Q: How does a small helical binder cover a greasy patch ringed by charged side chains? That is the problem on this target, a lipoprotein whose strands display aromatic rings and a valine among arginines and a glutamate.

The target sequence: MTRLSLSALAASCFATCVHAQSNDSGPLATPSGQLQFARVDRDFVAMLDKQTFDRFGANTLAHFDDTGNANDELSRTLVQTDSGPVLYDLRRRPPLVQRSGARITVKRVFWQRDEVVMQSSQGWFRLKGGVMTKLQSSRSIYH

The starting minibinder: GLTEKDREILRLLSRFDDASFEQKLSIFLEVMRLAADMDGDAKRLVEESARVVERSGGRYSPGKENYMEFFAVMMSDLVLERA

Co-folded model of the target and the binder:
């Protein structure tokens, strides 16, 4: 009887969780088309199938991707901008664009079913339904 | 207010950021044990966390450490929000 490699499955799972940040300008496959970013002056434009749907200020391109469980398609991405992180939900056409309004620098993201949790030097935050909330921590309340 | 169990969970989690990987794992497992009978979102978090640990085994990886940090923050927020 075959012993399928559990090591391969475990390694794949953890690699996805650890390395979220990307500088890739595309094209990236999404349920709604090909996502691309292009520099325009001091900004980037975000495009689906070469049609612009957003523009943001940033010195460099940085985004954190959610490829889901089943394939390489990018379902959501969190883009770092000069005005803070912006969530693109690419499962919709046109894409849902949710601006956080919080100028934080995201270090790591944890994708949840209907929200994204962000680790930053300014603390931990949740973006859900367009609402940014700072998470409470035991360090601020303990004692 | 906070129950005695709630306070113990928060106390354990307050030491997480300064802990080594082995200490983080010990704290993580103890909080999982203390929270085993919770309901709602805390129950779902515990169940998902158990599956993540089982899939990866007990060995170190940066992904496991990052997940335990996420768990610590989410559990703290859930306990504090419930109180």
């Amino acid at each position: 009887m075959t012993r399928l490699s559990l090591s391969a499955l475990a390694a794949s799972c953890f690699a996805t969780c650890v390395h979220a940040q990307s500088n890739d300008s595309g094209p990236l496959a999404t349920p709604s088309g090909q996502l691309q970013f292009a520099r325009v002056d001091r900004d980037f434009v975000a495009m689906l199938d070469k049609q612009t749907f957003d523009r943001f200020g940033a010195n460099t391109l940085a985004h954190f991707d959610d490829t889901g469980n089943a394939n390489d398609e990018l379902s959501r991405t969190l883009v770092q901008t000069d005005s803070g992180p912006v969530l693109y939900d690419l499962r919709r056409r046109p894409p849902l664009v949710q601006r956080s309004g919080a100028r934080i620098t995201v270090k790591r993201v944890f994708w949840q079913r209907d929200e994204v949790v962000m680790q930053s030097s300014q603390g931990w935050f949740r973006l859900k339904g367009g609402v940014m909330t700072k998470l409470q921590s035991s360090r601020s309340i303990y004692h | 207010g906070l129950t005695e169990k709630d306070r113990e969970i928060l106390r354990l989690l307050s030491r997480f950021d300064d802990a080594s990987f082995e200490q983080k794992l010990s704290i993580f497992l103890e909080v999982m044990r203390l929270a085993a009978d919770m309901d709602g979102d805390a129950k779902r978090l515990v169940e998902e966390s158990a599956r993540v640990v089982e899939r990866s085994g007990g060995r170190y990886s940066p992904g496991k450490e990052n997940y335990m940090e996420f768990f610590a923050v989410m559990m703290s927020d859930l306990v504090l929000e419930r109180a």

A: It has to bury nonpolar surface while leaving charged groups with partners or water. Every structure and binding effect we discuss is computed, with nothing measured.

Q: The first round changes binder Pro62 to Phe, Lys64 to His and Glu69 to Trp, all in helix 4. Does the fit improve?

A: No, predicted binding is far worse. Glu69 originally forms a salt bridge with target Arg108, while the other two lack steady contacts. The variant cannot be placed reliably, so no single replacement takes the blame.

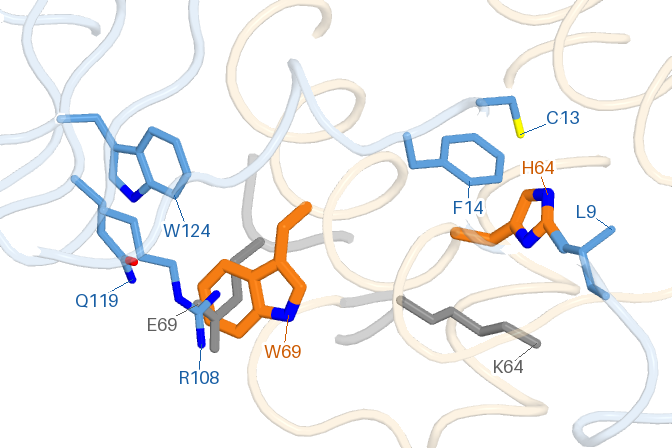
Glu69 to Trp and Lys64 to His near target Phe14, Arg108 and Trp124, with old side chains gray, new ones orange and target residues blue. These views use one predicted model apiece and draw its polar contacts as dashes; some don't hold up in repeat predictions, and the text doesn't count them.

Q: Does Arg44 to Tyr, in helix 3, raise, lower or preserve binding?

A: It lowers predicted binding. Neither side chain holds a lasting contact with the target, so the contacts leave this unexplained.

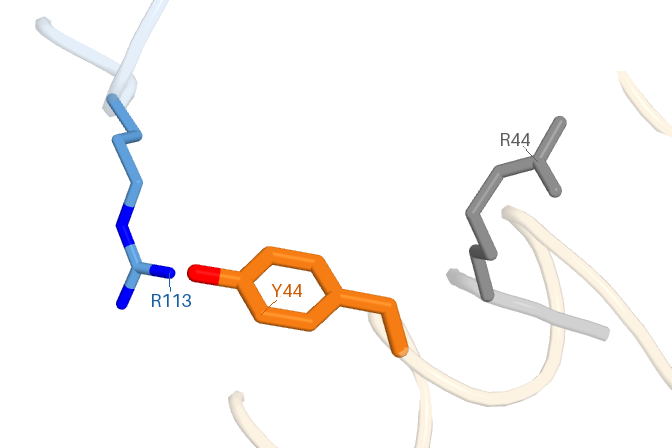
Arg44 to Tyr near target Arg113.

Q: Is Phe70 to Tyr, in helix 4, stronger, weaker or no change?

A: Weaker, by prediction. Both rings rest against target Phe110, Gln112 and Val117, and tyrosine adds a hydrogen bond to target Glu115. Partly burying its hydroxyl may cost more than that bond repays.

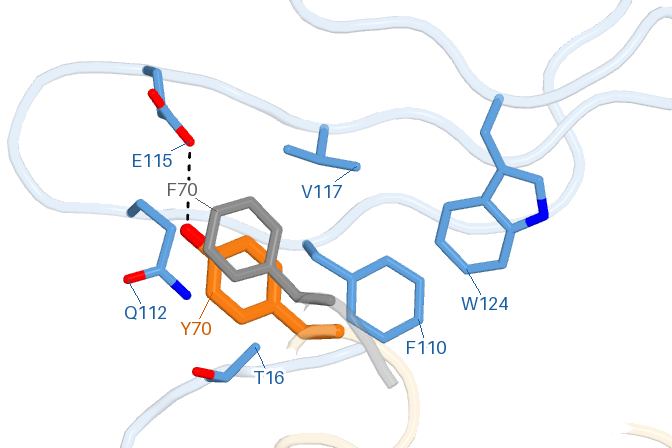
Phe70 to Tyr among target Phe110, Gln112, Glu115 and Val117.

Q: Does Met74 to His, one turn along, improve complementarity?

A: No, modelled binding worsens greatly, with no dependable placement. Methionine grazes target Glu115, Val117, Arg126 and Leu135. A short, polar ring may suit this partly greasy spot poorly.

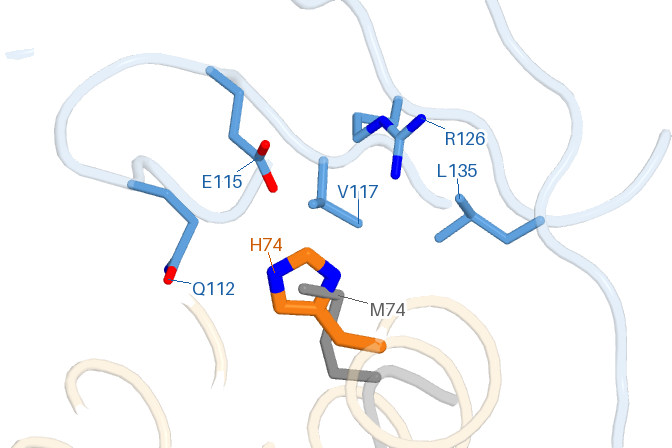
Met74 to His near target Glu115, Val117 and Leu135.

Q: Which way does Leu80 to His, late in helix 4, move binding?

A: Down, in the prediction. Leucine lies against target Gln136 and Ile141, whereas histidine keeps only Gln136, suggesting poorer nonpolar packing. In helix 1, binder Leu10 and Ser14 also leave target Ser138, with Leu10 moving to Ile141.

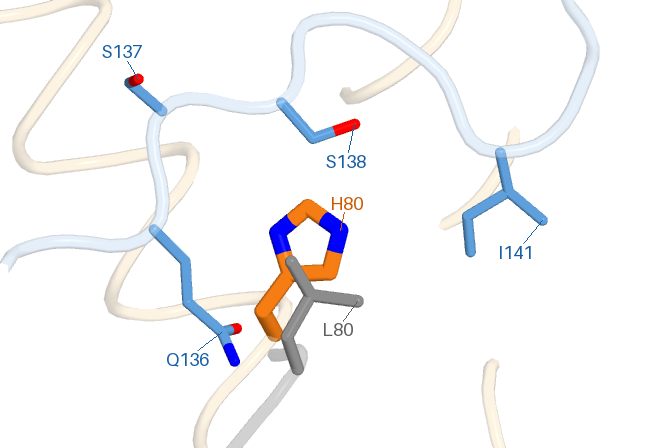
Leu80 to His beside target Gln136 and Ile141.

Q: How would you class Asn66 to Asp, Phe70 to Arg and Ser76 to Pro together?

A: As a much weaker predicted binder, with no trustworthy pose. Originally, Asn66 hydrogen-bonds to target Arg108, Phe70 covers the nonpolar patch and Ser76 touches target Ser137. Burying a charge and putting proline in a helix are both plausible causes.

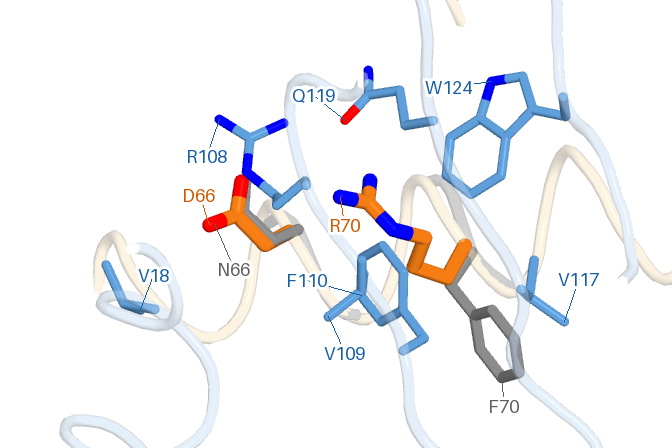
Phe70 to Arg and Asn66 to Asp, overlaid on the earlier pose, near target Arg108, Phe110 and Val117.

Q: Do Pro62 to Glu and Lys64 to Leu improve the fit?

A: Yes, predicted binding improves, and both stay in the new best design so far. Neither position steadily touches the target before or after, though binder Arg7 gains a backbone hydrogen bond with target Tyr142. The benefit may be indirect, perhaps through a charge better suited to this arginine-rich site.

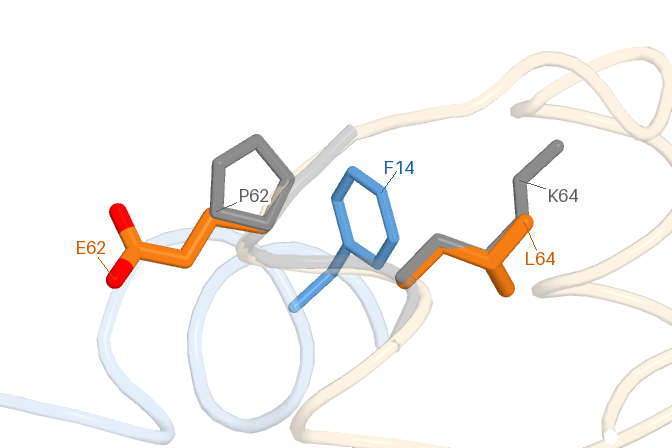
Pro62 to Glu and Lys64 to Leu near target Phe14, with the old binder overlaid on the new pose.

Q: From there, what do Met74 to Asp, Leu80 to Arg and Glu81 to Leu do to binding?

A: They lower it sharply in the model, and the binder sits differently. Position 74 trades target Val117 for Leu6, position 80 leaves target Gln136 and Ile141, and position 81 stops brushing Gln136. Charges probably suit the former packing positions badly.

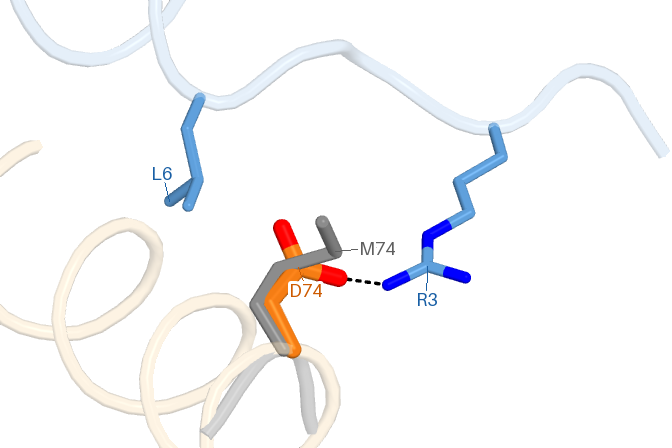
Met74 to Asp near target Arg3 and Leu6, with the old binder overlaid on the new pose.

Q: Stronger, weaker or unchanged with Arg11 to Tyr, in helix 1, plus Leu80 to His?

A: Weaker, as computed. The binder shifts, yet position 11 still meets target Tyr142, and position 80 still meets target Gln136 and Ile141. Histidine is the likelier cause, given its effect alone.

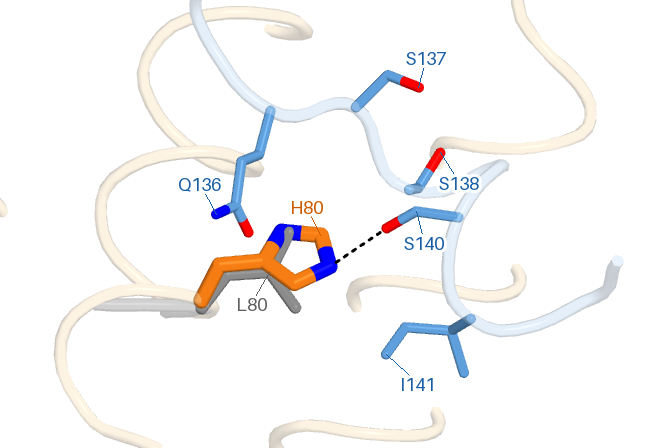
Leu80 to His near target Gln136, Ser138 and Ile141.

Q: Do Leu10 to Met, Leu64 to Met and Asn66 to Ala improve complementarity?

A: No, expected binding is about the same, and none is kept. Position 10 loses target Tyr142, and position 64 still lacks a steady partner. Alanine merely touches target Arg108, giving up asparagine's hydrogen bond there and its packing against target Val18 and Phe110. The pose shifts and binder Glu69 loses its salt bridge, but Phe70 reaches target Trp124, perhaps compensating.

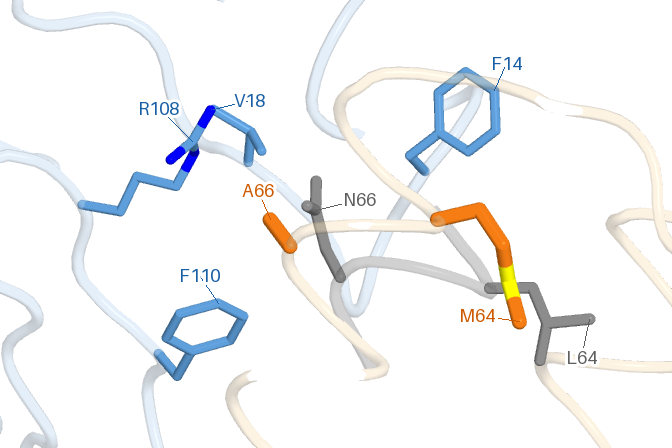
Asn66 to Ala and Leu64 to Met near target Val18, Arg108 and Phe110.

Q: Does Arg51 to Glu, in helix 3, raise, lower or preserve binding?

A: It roughly preserves predicted binding and is not carried forward. Neither residue steadily engages the target, which may be why reversing the charge matters little, although binder Asn66 loses target Phe110.

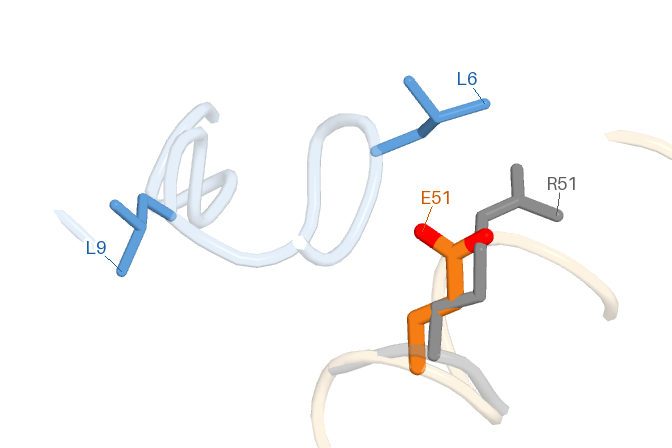
Arg51 to Glu near target Leu6 and Leu9.

Q: Where do Arg55 to Lys, in helix 3, and Asp77 to Glu, in helix 4, fall?

A: Among the weaker predicted binders. Lys55 newly skims target Cys13 and Phe14. Glu77 keeps aspartate's contact with target Leu135 and its hydrogen bond to the target's Gln136 backbone, but loses the salt bridge to target Arg126. The longer side chain may fit awkwardly, though its effect is not isolated.

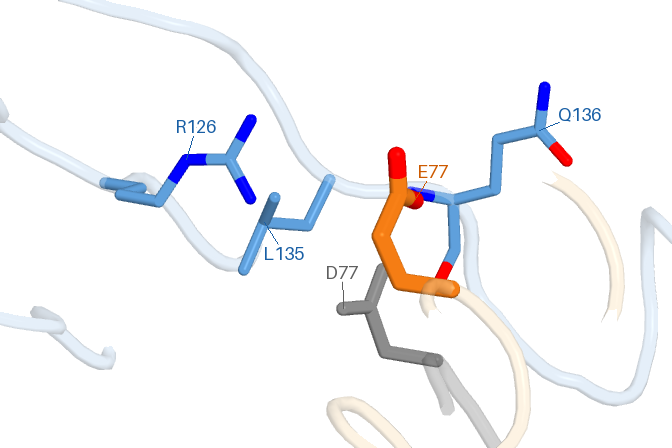
Asp77 to Glu beside target Arg126, Leu135 and Gln136.

Q: Does Glu69 to Phe make a better match?

A: No, computed binding worsens. The salt bridge to target Arg108 gives way to packing against target Trp124. The binder shifts and helix 1 loses contacts with target Ser138 and Arg139, so the ring may be displacing it.

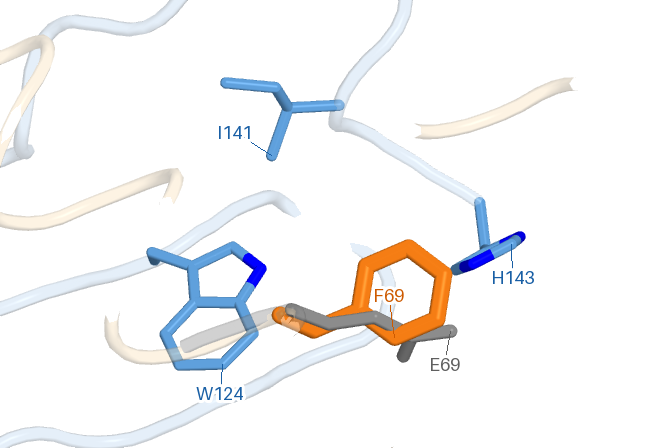
Glu69 to Phe near target Trp124 and Ile141, with the old binder overlaid on the new pose.

Q: How does binding respond to Arg51 to Glu, Ser76 to Asn and Glu81 to Leu?

A: It is predicted to fall. Position 51 stays unengaged, and position 81 loses its faint touch on target Gln136. Asn76 keeps serine's contact with target Ser138 and hydrogen-bonds to the Gln136 backbone, while binder Asp77 loses its own bond there, possibly through competition. Helix 1 also slips off Ser138.

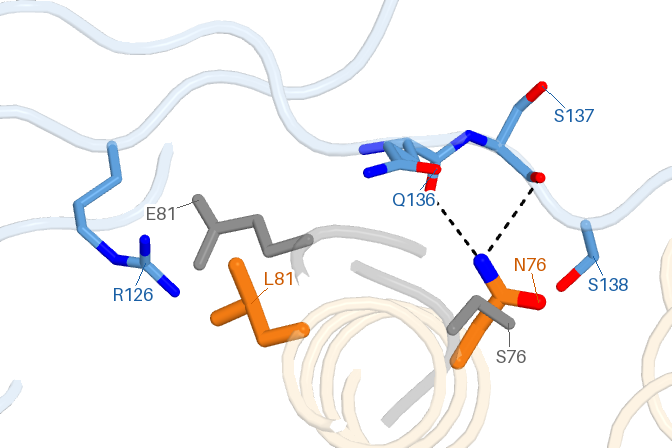
Ser76 to Asn and Glu81 to Leu near target Arg126, Gln136 and Ser138.

Q: Is Asp77 to Asn stronger, weaker or no change?

A: Stronger in the prediction, making it the best design so far. The neutral amide keeps target Leu135 and the bond to the Gln136 backbone, while binder Glu81 takes over the salt bridge with target Arg126. Binder Phe70 gains target Trp124, though helix 1 loses some contacts. An amide is probably cheaper than a carboxylate to bury beside leucine.

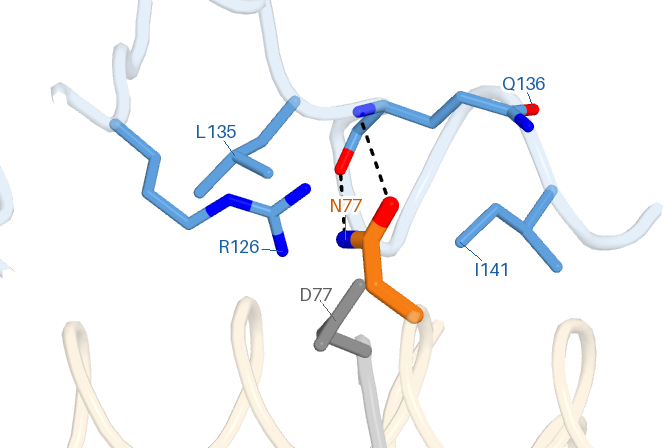
Asp77 to Asn beside target Arg126, Leu135 and Gln136.

Q: Do Arg55 to Lys and Asn77 to Asp improve the interface?

A: No, modelled binding worsens. Position 55 only brushes the area around target Ser12 either way. Asp77 reclaims target Arg126 from binder Glu81, reversing the previous round, which points to aspartate as the cause.

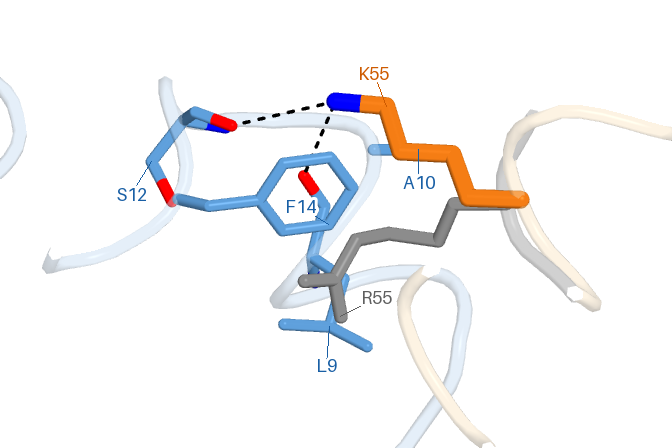
Arg55 to Lys near target Leu9, Ala10 and Ser12, with the old binder overlaid on the new pose.

Q: Do Ser14 to Glu and Asn77 to Glu raise, lower or preserve binding?

A: They lower predicted binding greatly. Position 14 moves from target Tyr142 to Ile141, and binder Ser76 loses target Ser138. Glu77 keeps asparagine's contacts but restores a charge beside target Leu135. Either new carboxylate could be costly to strip of water.

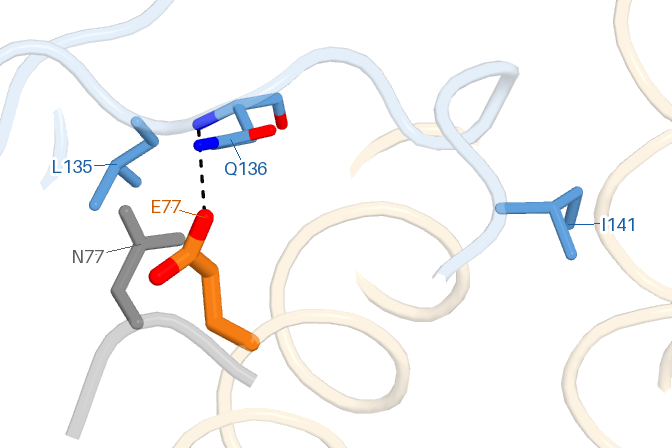
Asn77 to Glu near target Leu135, Gln136 and Ile141.

Q: How would you sort Val73 to Leu with Ser76 to Thr, midway along helix 4?

A: As weaker, by prediction. Leucine meets target Trp124 and Leu135 just as valine does, and threonine adds target Ile141 to serine's contact with Ser138. Extra bulk at either position may crowd a close fit.

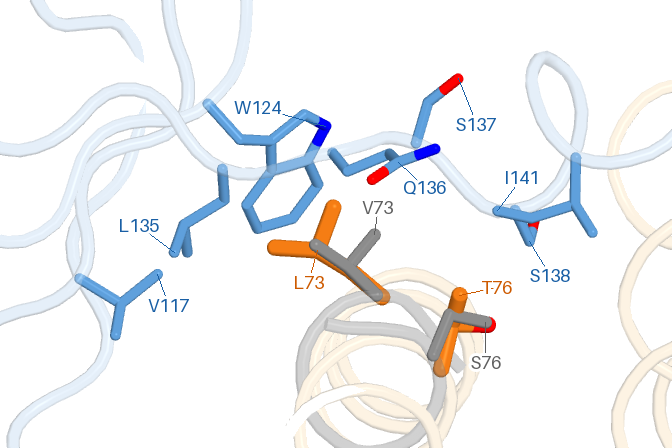
Val73 to Leu and Ser76 to Thr near target Trp124, Leu135, Ser138 and Ile141.

Q: Do Glu48 to Gln, Arg55 to Lys and Met74 to Tyr improve complementarity?

A: Yes, predicted binding improves, and all three are kept. In helix 3, position 48 still only grazes target Gln112, and position 55 grazes target Ser12 and now Cys13. Tyr74 retains methionine's contact with target Val117, extends over target Gln112 and Glu115, and hydrogen-bonds to Glu115. Binder Arg44 also reaches target Arg113. Tyrosine looks suited to this boundary between greasy and polar surface, but the gain belongs to the trio.

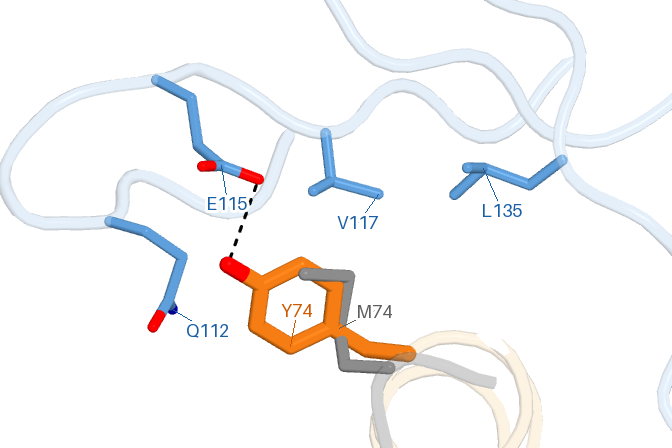
Met74 to Tyr among target Gln112, Glu115, Val117 and Leu135.

Q: Which design is best overall?

A: That one, predicted to bind far better than the start. It carries Glu48 to Gln, Arg55 to Lys, Pro62 to Glu, Lys64 to Leu, Met74 to Tyr and Asp77 to Asn.

Its sequence: GLTEKDREILRLLSRFDDASFEQKLSIFLEVMRLAADMDGDAKRLVEQSARVVEKSGGRYSEGLENYMEFFAVYMSNLVLERA

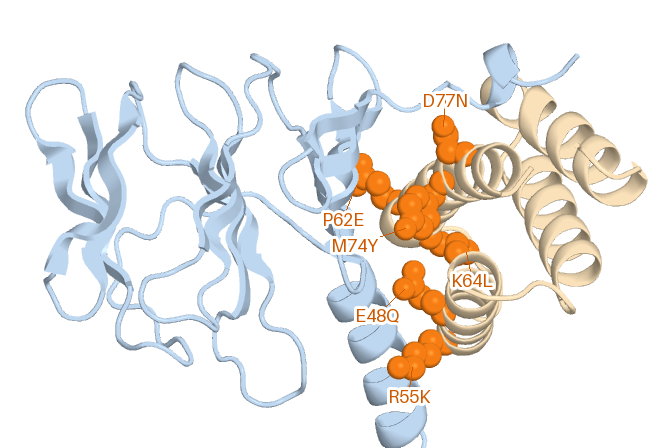
The final complex, with the target pale blue, the binder pale orange and side chains that differ from the start as orange spheres.

Q: So what does this target want from a binder?

A: The predictions favor an interface carried by helix 4, with nonpolar anchors: Phe70 on target Phe110, Val117 and Trp124, a compact Val73 on target Trp124 and Leu135, and Leu80 on target Ile141. Beside these they favor neutral hydrogen bonders, namely Asn77 for the target's Gln136 backbone and, less certainly, Tyr74 for target Glu115. Acids fit at the ends, where Glu62 and Glu81 pair with target Arg108 and Arg126 in the final model. Helix 1 adds support along target Ser138 to Tyr142.

They disfavor a hydroxyl on the ring at binder position 70, histidine at 74 or 80, an aromatic ring at 69 and an acid at 77. Combined replacements also caution against charge at 70, 74 or 80, extra bulk at 73 or 76, and proline at 76. An added hydrogen bond or salt bridge does not by itself mean better predicted binding.